# Side-chain edits in a minibinder against a Bacillus DNA-binding protein

The target is a DNA-binding protein from Bacillus.

Target sequence: MLHAVMQEQQYWKGQKQKFRKENKKLLISLEPHLYERLEELALYNESLDQIALELVTEGLDYIYMEDVPVQQSHAFQHFIEFELTPFQHKLLQQLAIKRGCSARKMAYTILRFMLKTK

Starting binder: SEEGMSPEEREKQRQLNILFPQKRKSLEEGIVVLVQIALIERSPEAGTPEGQRELERLRAEDRRKKAEFESIKSQIRALLQ

Modelled complex:
């Protein structure tokens, strides 16, 4: 149900605000068609960076339970900046260690997976 | 607001405020187990009897952590139905 996802995202938004000075920024780029899918998910005036972060946060549950192939990315025209809590950043780093890739590539992999399944 | 919530709704919110952090902690601990497995699998110890016994232990721990994670998710889902 969408209720569970919405409630959990609200909880993590509150945590993000509490730890704002300790947050870590991570920049990735997206191909145009994935950026368009991200735009389609955003309601008016919603931040694309925040929607992308919510997708990655939800995707952590999936990638923990099921392996998703690490995806190569190239420099593209559209950028997403994740403002990660220390917790989210640590999780991405650990997943990156498990997969033998960078945290940036891990975030891209998760976001791409979620955009293709939404 | 909390003033407009029934006692049942207040208890649900209290349980969610406990369960969300528990889910995240379970995820963090589960991912640590996965990293430990990966590091041994890449090491020379993977080819030793000692390394294989540790992998067996960690894979059992991985199964327990995944079951714990799913249980927490199920509890959250039940509260929000």
């Amino acid at each position: 149900m969408l209720h569970a996802v919405m409630q959990e995202q609200q909880y993590w938004k509150g945590q993000k605000q509490k730890f704002r000075k300790e947050n870590k920024k991570l920049l990735i780029s997206l191909e145009p068609h994935l950026y368009e899918r991200l735009e389609e998910l955003a309601l008016y005036n919603e931040s694309l960076d925040q929607i992308a972060l919510e997708l990655v946060t939800e995707g952590l549950d999936y990638i923990y339970m099921e392996d998703v192939p690490v995806q190569q990315s190239h420099a593209f025209q559209h950028f997403i900046e994740f403002e990660l809590t220390p917790f989210q950043h640590k999780l991405l780093q650990q997943l990156a260690i498990k997969r033998g890739c960078s945290a940036r590539k891990m975030a891209y992999t998760i976001l791409r997976f979620m955009l293709k399944t939404k | 607001s909390e003033e407009g919530m029934s006692p049942e709704e207040r208890e649900k919110q209290r349980q969610l405020n406990i369960l969300f952090p528990q889910k995240r902690k379970s995820l963090e601990e589960g991912i640590v187990v996965l990293v430990q497995i990966a590091l041994i699998e890449r090491s020379p110890e993977a080819g030793t009897p000692e390394g294989q016994r540790e992998l067996e232990r960690l894979r059992a721990e991985d199964r327990r952590k995944k079951a714990e994670f799913e249980s927490i998710k199920s509890q959250i889902r039940a509260l929000l139905q």

Every structure and change in binding described here is a computer prediction, not a measurement.

## 1. Val35Asp

Val35Asp scores far below the starting design, which remains the running best. The valine, on the binder's first helix, rests against target Gln94. The aspartate finds no lasting partner, and the binder is modelled in a different pose. A likely cause is the cost of stripping water from a carboxylate where a small nonpolar group used to sit.

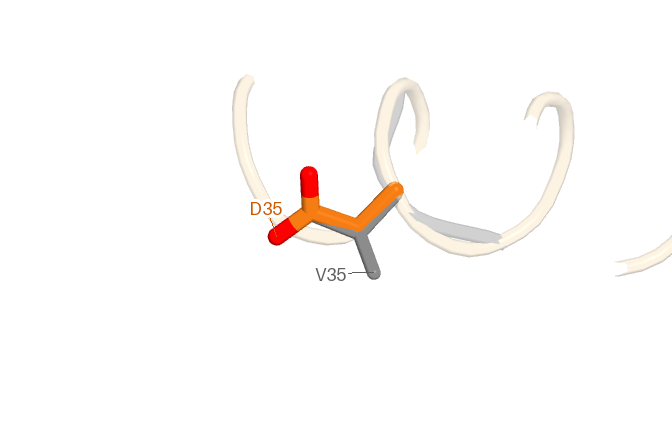
Val35Asp with the old binder overlaid on the new pose, old side chain gray and new orange; target residues, blue in close-ups, are too distant to appear here. Dashes in these pictures mark polar contacts in a single prediction; a bond that most other predictions lack is treated as absent in the text.

## 2. Lys23Leu

With Lys23Leu, the design scores far below the running best. This first-helix lysine lies against target Glu8 and forms salt bridges with both Glu8 and Asp61. With leucine, the binder cannot be placed reliably, which suggests that this acidic patch needs a positive partner and that hydrocarbon alone is no substitute.

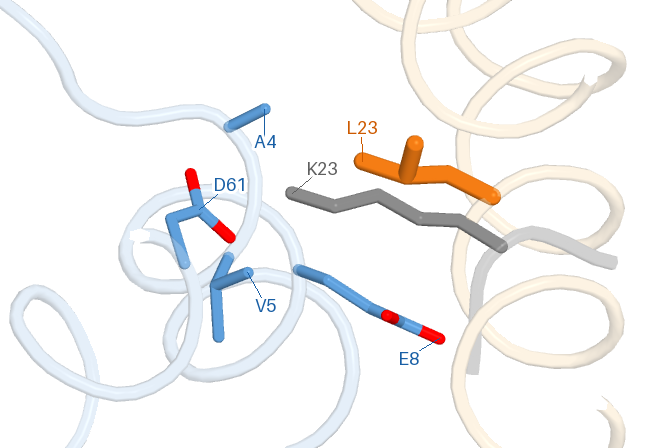
Lys23Leu, shown with target Ala4, Val5, Glu8 and Asp61.

## 3. Arg42Gln

The Arg42Gln variant scores below the running best and is set aside. From the end of the first helix, the arginine hydrogen-bonds to the backbone of target Ile97 and Lys98. Glutamine only grazes Lys98, probably being too short to reach the same carbonyls. Binder Asn17 gains a contact with target Tyr11, apparently without making up the loss.

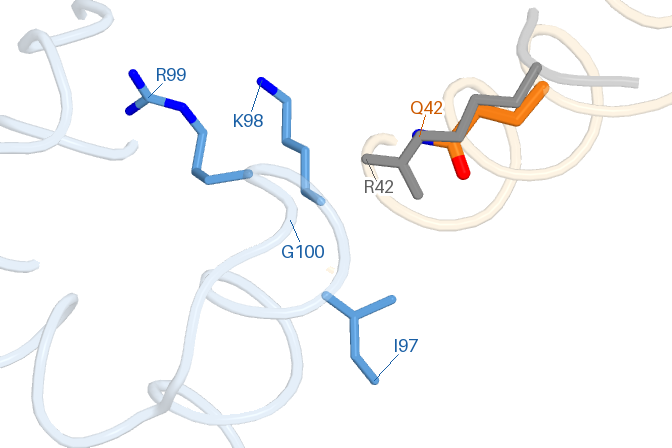
Arg42Gln beside target Ile97, Lys98, Arg99 and Gly100.

## 4. Glu28Ser and Gly51Ala

Together, Glu28Ser and Gly51Ala score far below the running best. Glu28, midway along the binder's first helix, lies against target Phe87 and Leu91 while pairing its charge with Lys90. Binder Gly51, in the second helix, has no consistent target contact. The variant yields no trustworthy pose. Serine's lack of reach and charge is the likelier cause, though the edits are not separated.

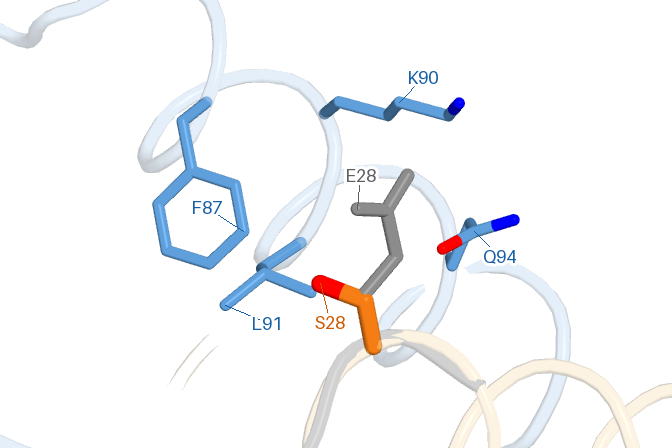
Glu28Ser overlaid on the earlier pose, with target Phe87, Lys90, Leu91 and Gln94.

## 5. Leu80Phe

Leu80Phe scores above the starting design and becomes the running best. Near the end of the binder's second helix, the leucine touches target Ala4, whereas the phenylalanine spreads across His3, Ala4 and Gln7. The broader ring may help by covering more of the target's N-terminal helix, at least in this sequence background.

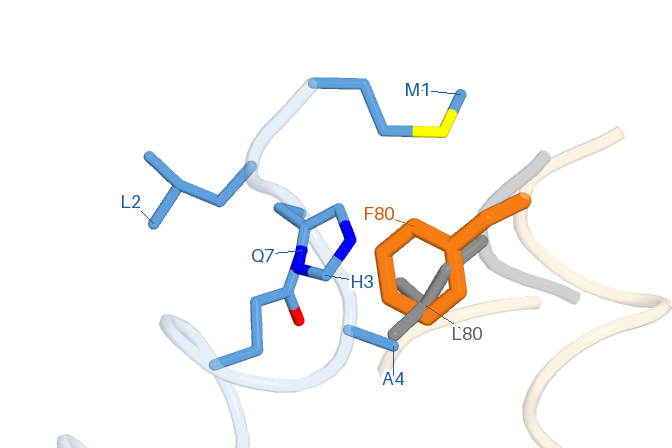
Leu80Phe with the target's N-terminal residues, including His3, Ala4 and Gln7.

## 6. Glu28Leu and Phe69Val

A variant carrying Glu28Leu and Phe69Val scores far below the running best. Leucine cannot keep the glutamate's salt bridge to target Lys90, and valine replaces a second-helix ring that covers target Asp61, Tyr64 and Met65. No dependable arrangement of the complex emerges, and either loss, or both, could be responsible.

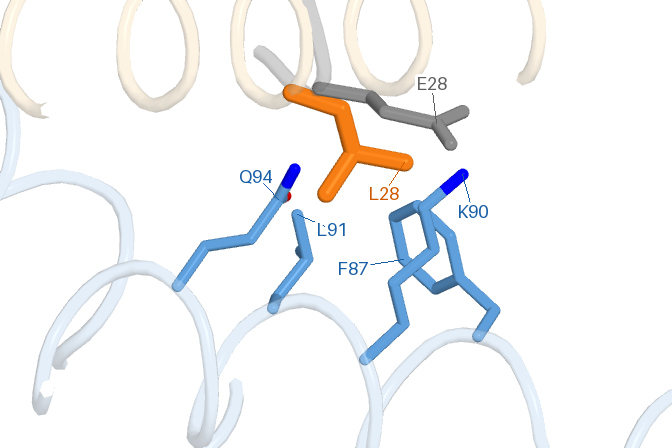
Glu28Leu superimposed on the earlier pose, near target Phe87, Lys90, Leu91 and Gln94.

## 7. Val35Ala and Lys73Glu

Combining Val35Ala with Lys73Glu gives a design that scores far below the running best. The alanine still meets target Gln94 and, along with binder Leu39, gains contact with target Ile97. On the second helix, a lysine that skims target Asp61 becomes a negative charge close to that acid, so repulsion is a plausible explanation. Packing also lapses between binder Lys23 and target Glu8, and between binder Arg24 and target Phe87. Neither edit can be blamed alone.

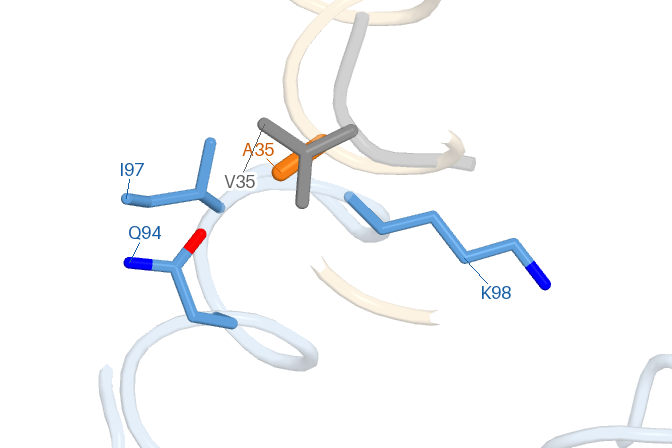
Val35Ala with target Gln94, Ile97 and Lys98.

## 8. Gln13Leu and Leu34Asp

Gln13Leu plus Leu34Asp scores far below the running best. On the binder's first helix, Gln13 only brushes target Gln7, while Leu34 sits against target Tyr64 and Lys98. The variant's placement is too uncertain to read contacts from. Aspartate might seem a natural partner for the lysine, but a short, charged group may be poorly accommodated beside the tyrosine ring. An effect of Gln13Leu cannot be excluded.

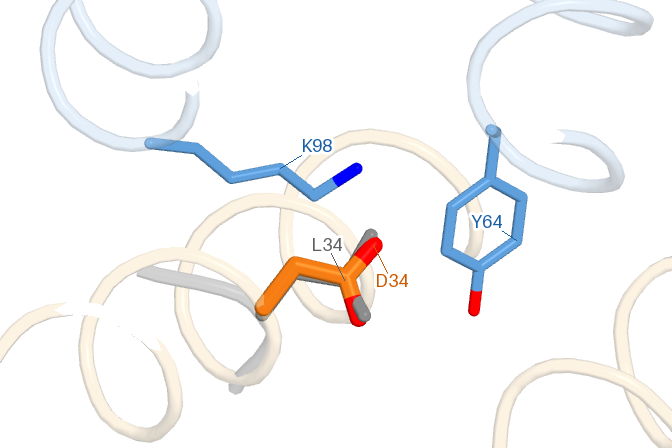
Leu34Asp set onto the earlier pose, with target Tyr64 and Lys98.

## 9. Ala38Lys

On its own, Ala38Lys scores far below the running best. The alanine's methyl group, late in the first helix, tucks against target Lys98. With lysine there, the prediction settles on no convincing complex. Crowding and like-charge repulsion are both reasonable explanations, since the edit adds length and positive charge at once.

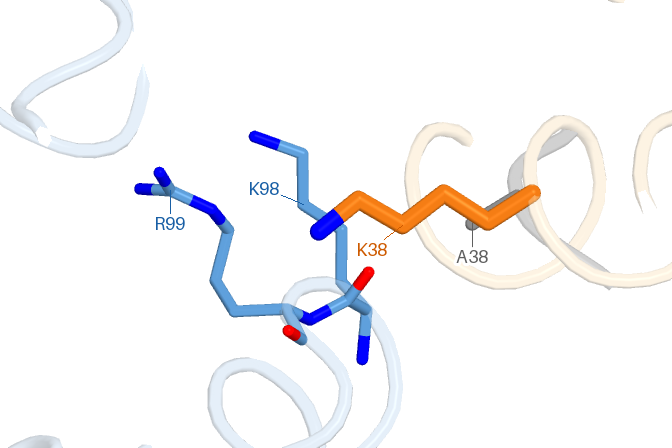
Ala38Lys overlaid on the earlier pose, beside target Lys98 and Arg99.

## 10. Lys23His and Lys66Leu

The pair Lys23His and Lys66Leu scores far below the running best. Histidine is shorter than lysine and mostly neutral, so it is unlikely to maintain the bridges to target Glu8 and Asp61. Binder Lys66, on the second helix, normally lies along target Tyr64 and Met65. As with Lys23Leu, there is no reliable pose, which fits a need for charge at position 23 but leaves the effect of Lys66Leu unknown.

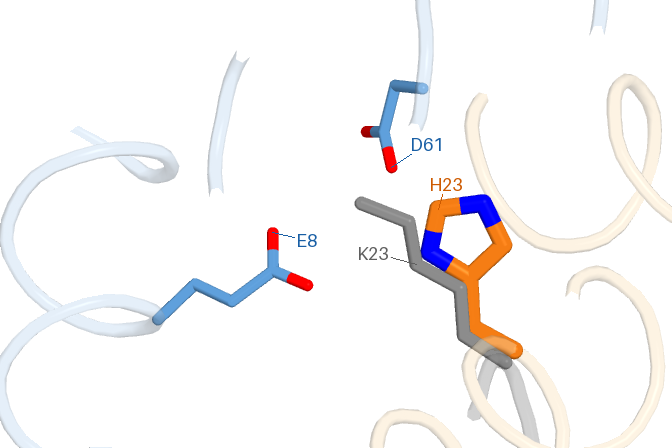
Lys23His placed in the earlier pose, with target Glu8 and Asp61.

## 11. Val32Ser and Glu70Met

With Val32Ser and Glu70Met, the variant scores above the running best, and both edits are carried forward. Binder position 32 stays at the fringe of target Gln94. Position 70, on the second helix, contacts target Met65 before and after, but methionine plausibly makes a better nonpolar neighbor than glutamate. Binder Lys73 also gains a salt bridge to target Asp61. These contacts point toward the second helix, although the credit belongs to the pair.

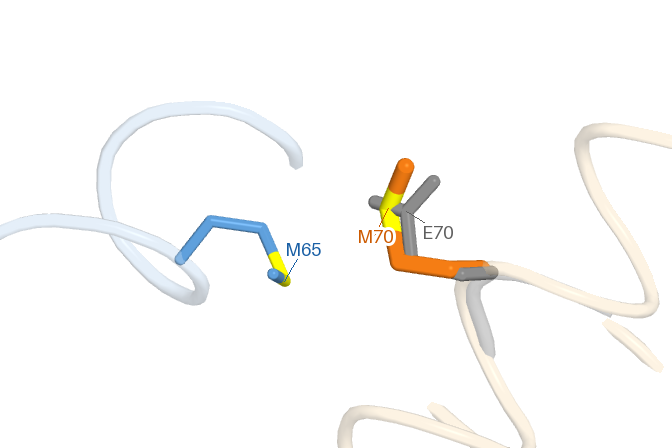
Glu70Met next to target Met65.

## 12. Lys65Glu and Phe80Leu

Lys65Glu with Phe80Leu scores about level with the running best, so neither is kept. Binder position 65, on the second helix, hardly reaches target Tyr64 with either charge. Leucine at 80 retains target Gln7 but gives up His3 and Ala4, while binder Arg24 gains a hydrogen bond to target Gln15. The changes may offset one another, or the ring may matter little in this background.

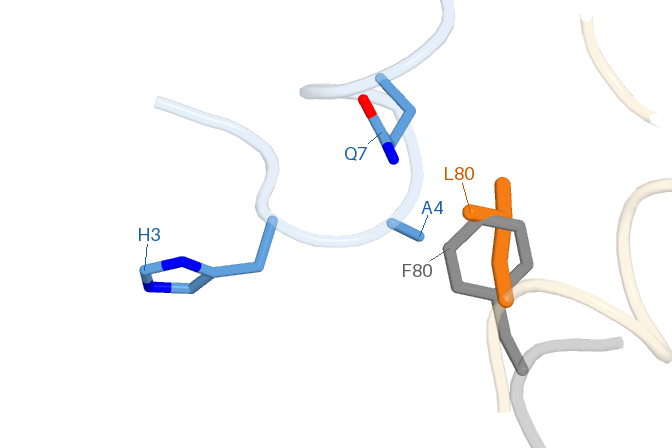
Phe80Leu with target His3, Ala4 and Gln7.

## 13. Glu28Arg and Leu34Phe

Made together, Glu28Arg and Leu34Phe score far below the running best. The arginine still touches target Phe87, but the contact with Leu91 and the salt bridge to Lys90 are gone. The phenylalanine keeps target Lys98 and trades Tyr64 for Leu95. A hydrogen bond from binder Arg24 to target Gln15 appears without rescuing the design. Reversing the charge beside target Lys90 is probably costly, and the shifted packing may add to it.

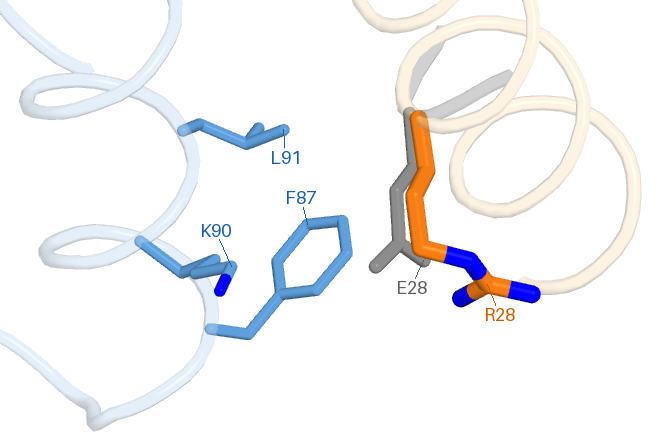
Glu28Arg beside target Phe87, Lys90 and Leu91.

## 14. Glu28Ser and Leu39Ile

Glu28Ser, now accompanied by Leu39Ile, scores far below the running best. Leu39, on the binder's first helix, makes only glancing contact with target Ile97, and isoleucine is a conservative replacement. The complex again cannot be modelled with confidence. Getting the same result with different companion edits strengthens the inference that binder Glu28 matters, through its salt bridge, its packing or both.

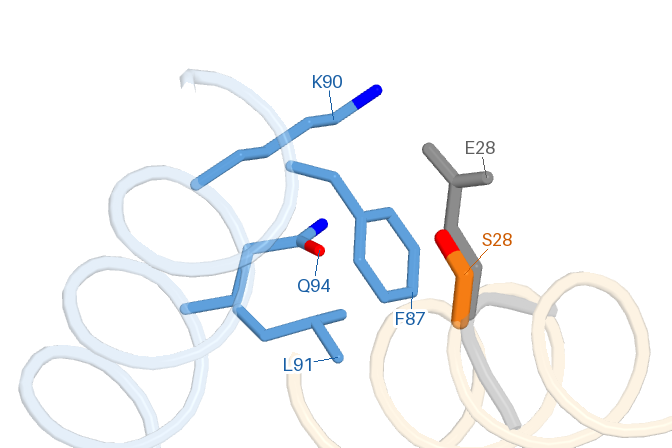
Glu28Ser mapped onto the earlier pose, among target Phe87, Lys90, Leu91 and Gln94.

## 15. Leu34Tyr and Phe69Gln

The variant with Leu34Tyr and Phe69Gln scores far below the running best. Binder Leu34 and Phe69 approach target Tyr64 from different helices, so both edits alter that ring's surroundings, one adding bulk and the other replacing an aromatic face with an amide. The resulting pose is uncertain. Disrupted packing around the target tyrosine is a sensible guess, but it cannot be assigned to one edit.

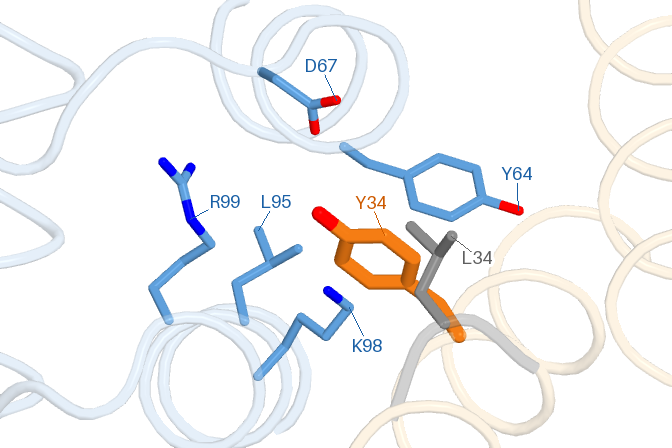
Leu34Tyr with target Tyr64, Asp67, Leu95, Lys98 and Arg99.

## 16. Phe80Leu

By itself, Phe80Leu scores on a par with the running best, which keeps its phenylalanine. Here leucine reaches target His3, Ala4 and Gln7, just as the ring does. The advantage of phenylalanine in variant 5 therefore seems to depend on the rest of the binder, which has since changed at positions 32 and 70. The contacts do not explain that dependence.

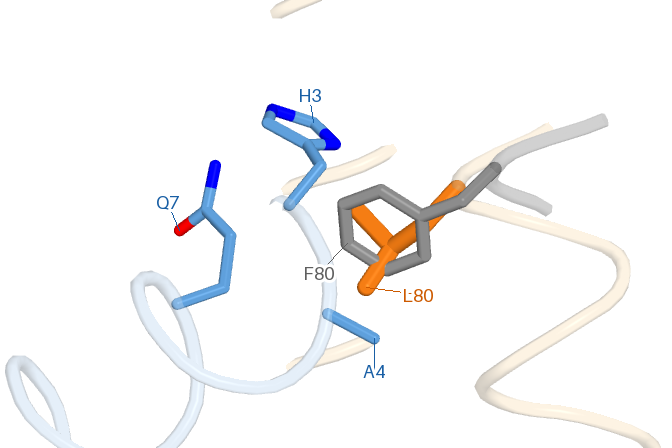
Phe80Leu alongside target His3, Ala4 and Gln7.

## 17. Arg24Leu and Lys73Arg

Arg24Leu combined with Lys73Arg scores above the running best and takes its place. On the first helix, leucine keeps the old contacts with target Trp12 and Phe87 and adds Tyr11; a compact hydrophobic group may suit this aromatic cluster better than a charged one. Arginine at 73 preserves the salt bridge to target Asp61. Elsewhere, binder Leu16 comes against target Gln7, and binder Lys23 loses its packing with target Glu8 while keeping the charge pair. Either edit could supply the gain.

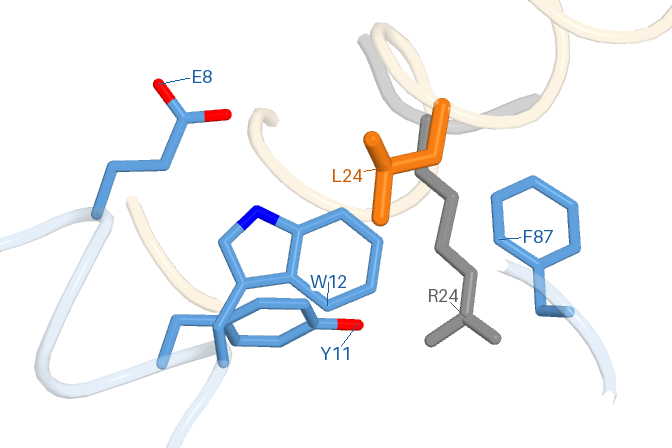
Arg24Leu with target Glu8, Tyr11, Trp12 and Phe87.

## 18. Leu34Gln

Leu34Gln scores roughly even with the running best and is not adopted. Glutamine lies against target Tyr64 and Lys98 as leucine does, and adds hydrogen bonds to the Tyr64 backbone and to Lys98. Those bonds may just repay the cost of taking an amide out of water. The position apparently tolerates a polar side chain of about leucine's size.

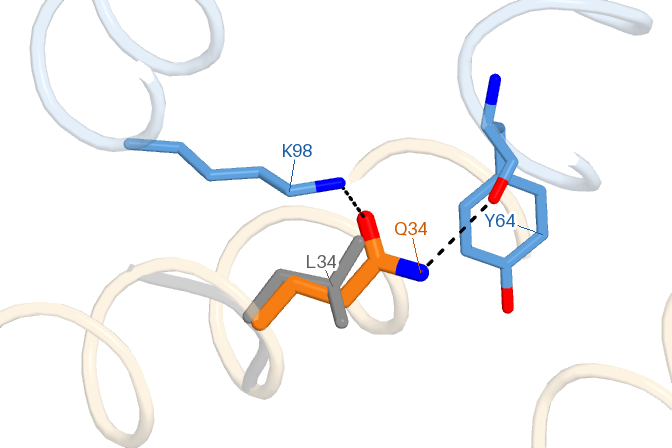
Leu34Gln beside target Tyr64 and Lys98.

## 19. Phe80Tyr

With Phe80Tyr, the design scores about the same as the running best, which stays unchanged. Tyrosine holds on to target His3 and Ala4 but no longer rests against Gln7. Together with the leucine variants, this suggests a forgiving edge of the interface.

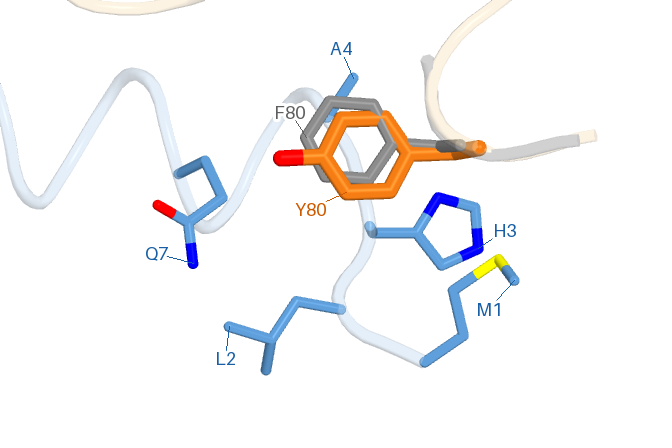
Phe80Tyr with target Met1, Leu2, His3, Ala4 and Gln7.

## The final design and what the target wants

The best design overall is variant 17, which carries Arg24Leu, Val32Ser, Glu70Met, Lys73Arg and Leu80Phe. It scores far above the start, and its interface is predicted with confidence.

Final binder: SEEGMSPEEREKQRQLNILFPQKLKSLEEGISVLVQIALIERSPEAGTPEGQRELERLRAEDRRKKAEFMSIRSQIRALFQ

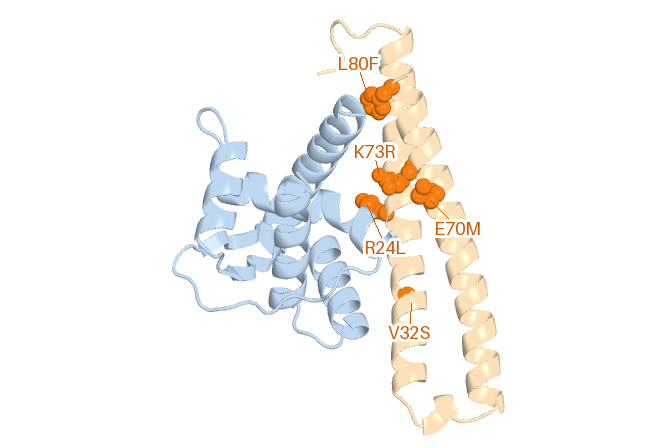
The final complex, with the target pale blue, the binder pale orange and side chains that differ from the start as orange spheres.

The predictions favor a largely hydrophobic face bordered by matched charges. On the binder's first helix, Phe20, Pro21 and Leu24 together cover the target's aromatic patch of Tyr11, Trp12 and Phe87. Binder Leu27, Ile31, Leu34, Lys66 and Phe69 gather around target Tyr64, and binder Met70 meets target Met65. Of these, positions 20, 21, 27 and 31 are never varied, so their role rests on modelled contacts alone.

For the charges, the favored arrangement has binder Lys23 facing target Glu8 and Asp61, binder Glu28 facing target Lys90, and lysine or arginine at 73 facing target Asp61. Near target Gln94 to Lys98, the binder does best with small nonpolar residues at 35 and 38, and an arginine at 42 long enough to reach the backbone. There is latitude at 34, for leucine or glutamine, and at 80, where leucine, phenylalanine and tyrosine score alike in the later designs.

The clearest things to avoid, because single edits show them, are an acid at binder position 35, lysine at 38, leucine in place of Lys23 and glutamine in place of Arg42. Paired edits also argue, with less certainty about each cause, against replacing Glu28 or Phe69, putting an acid at 73, or putting aspartate or an aromatic ring at 34.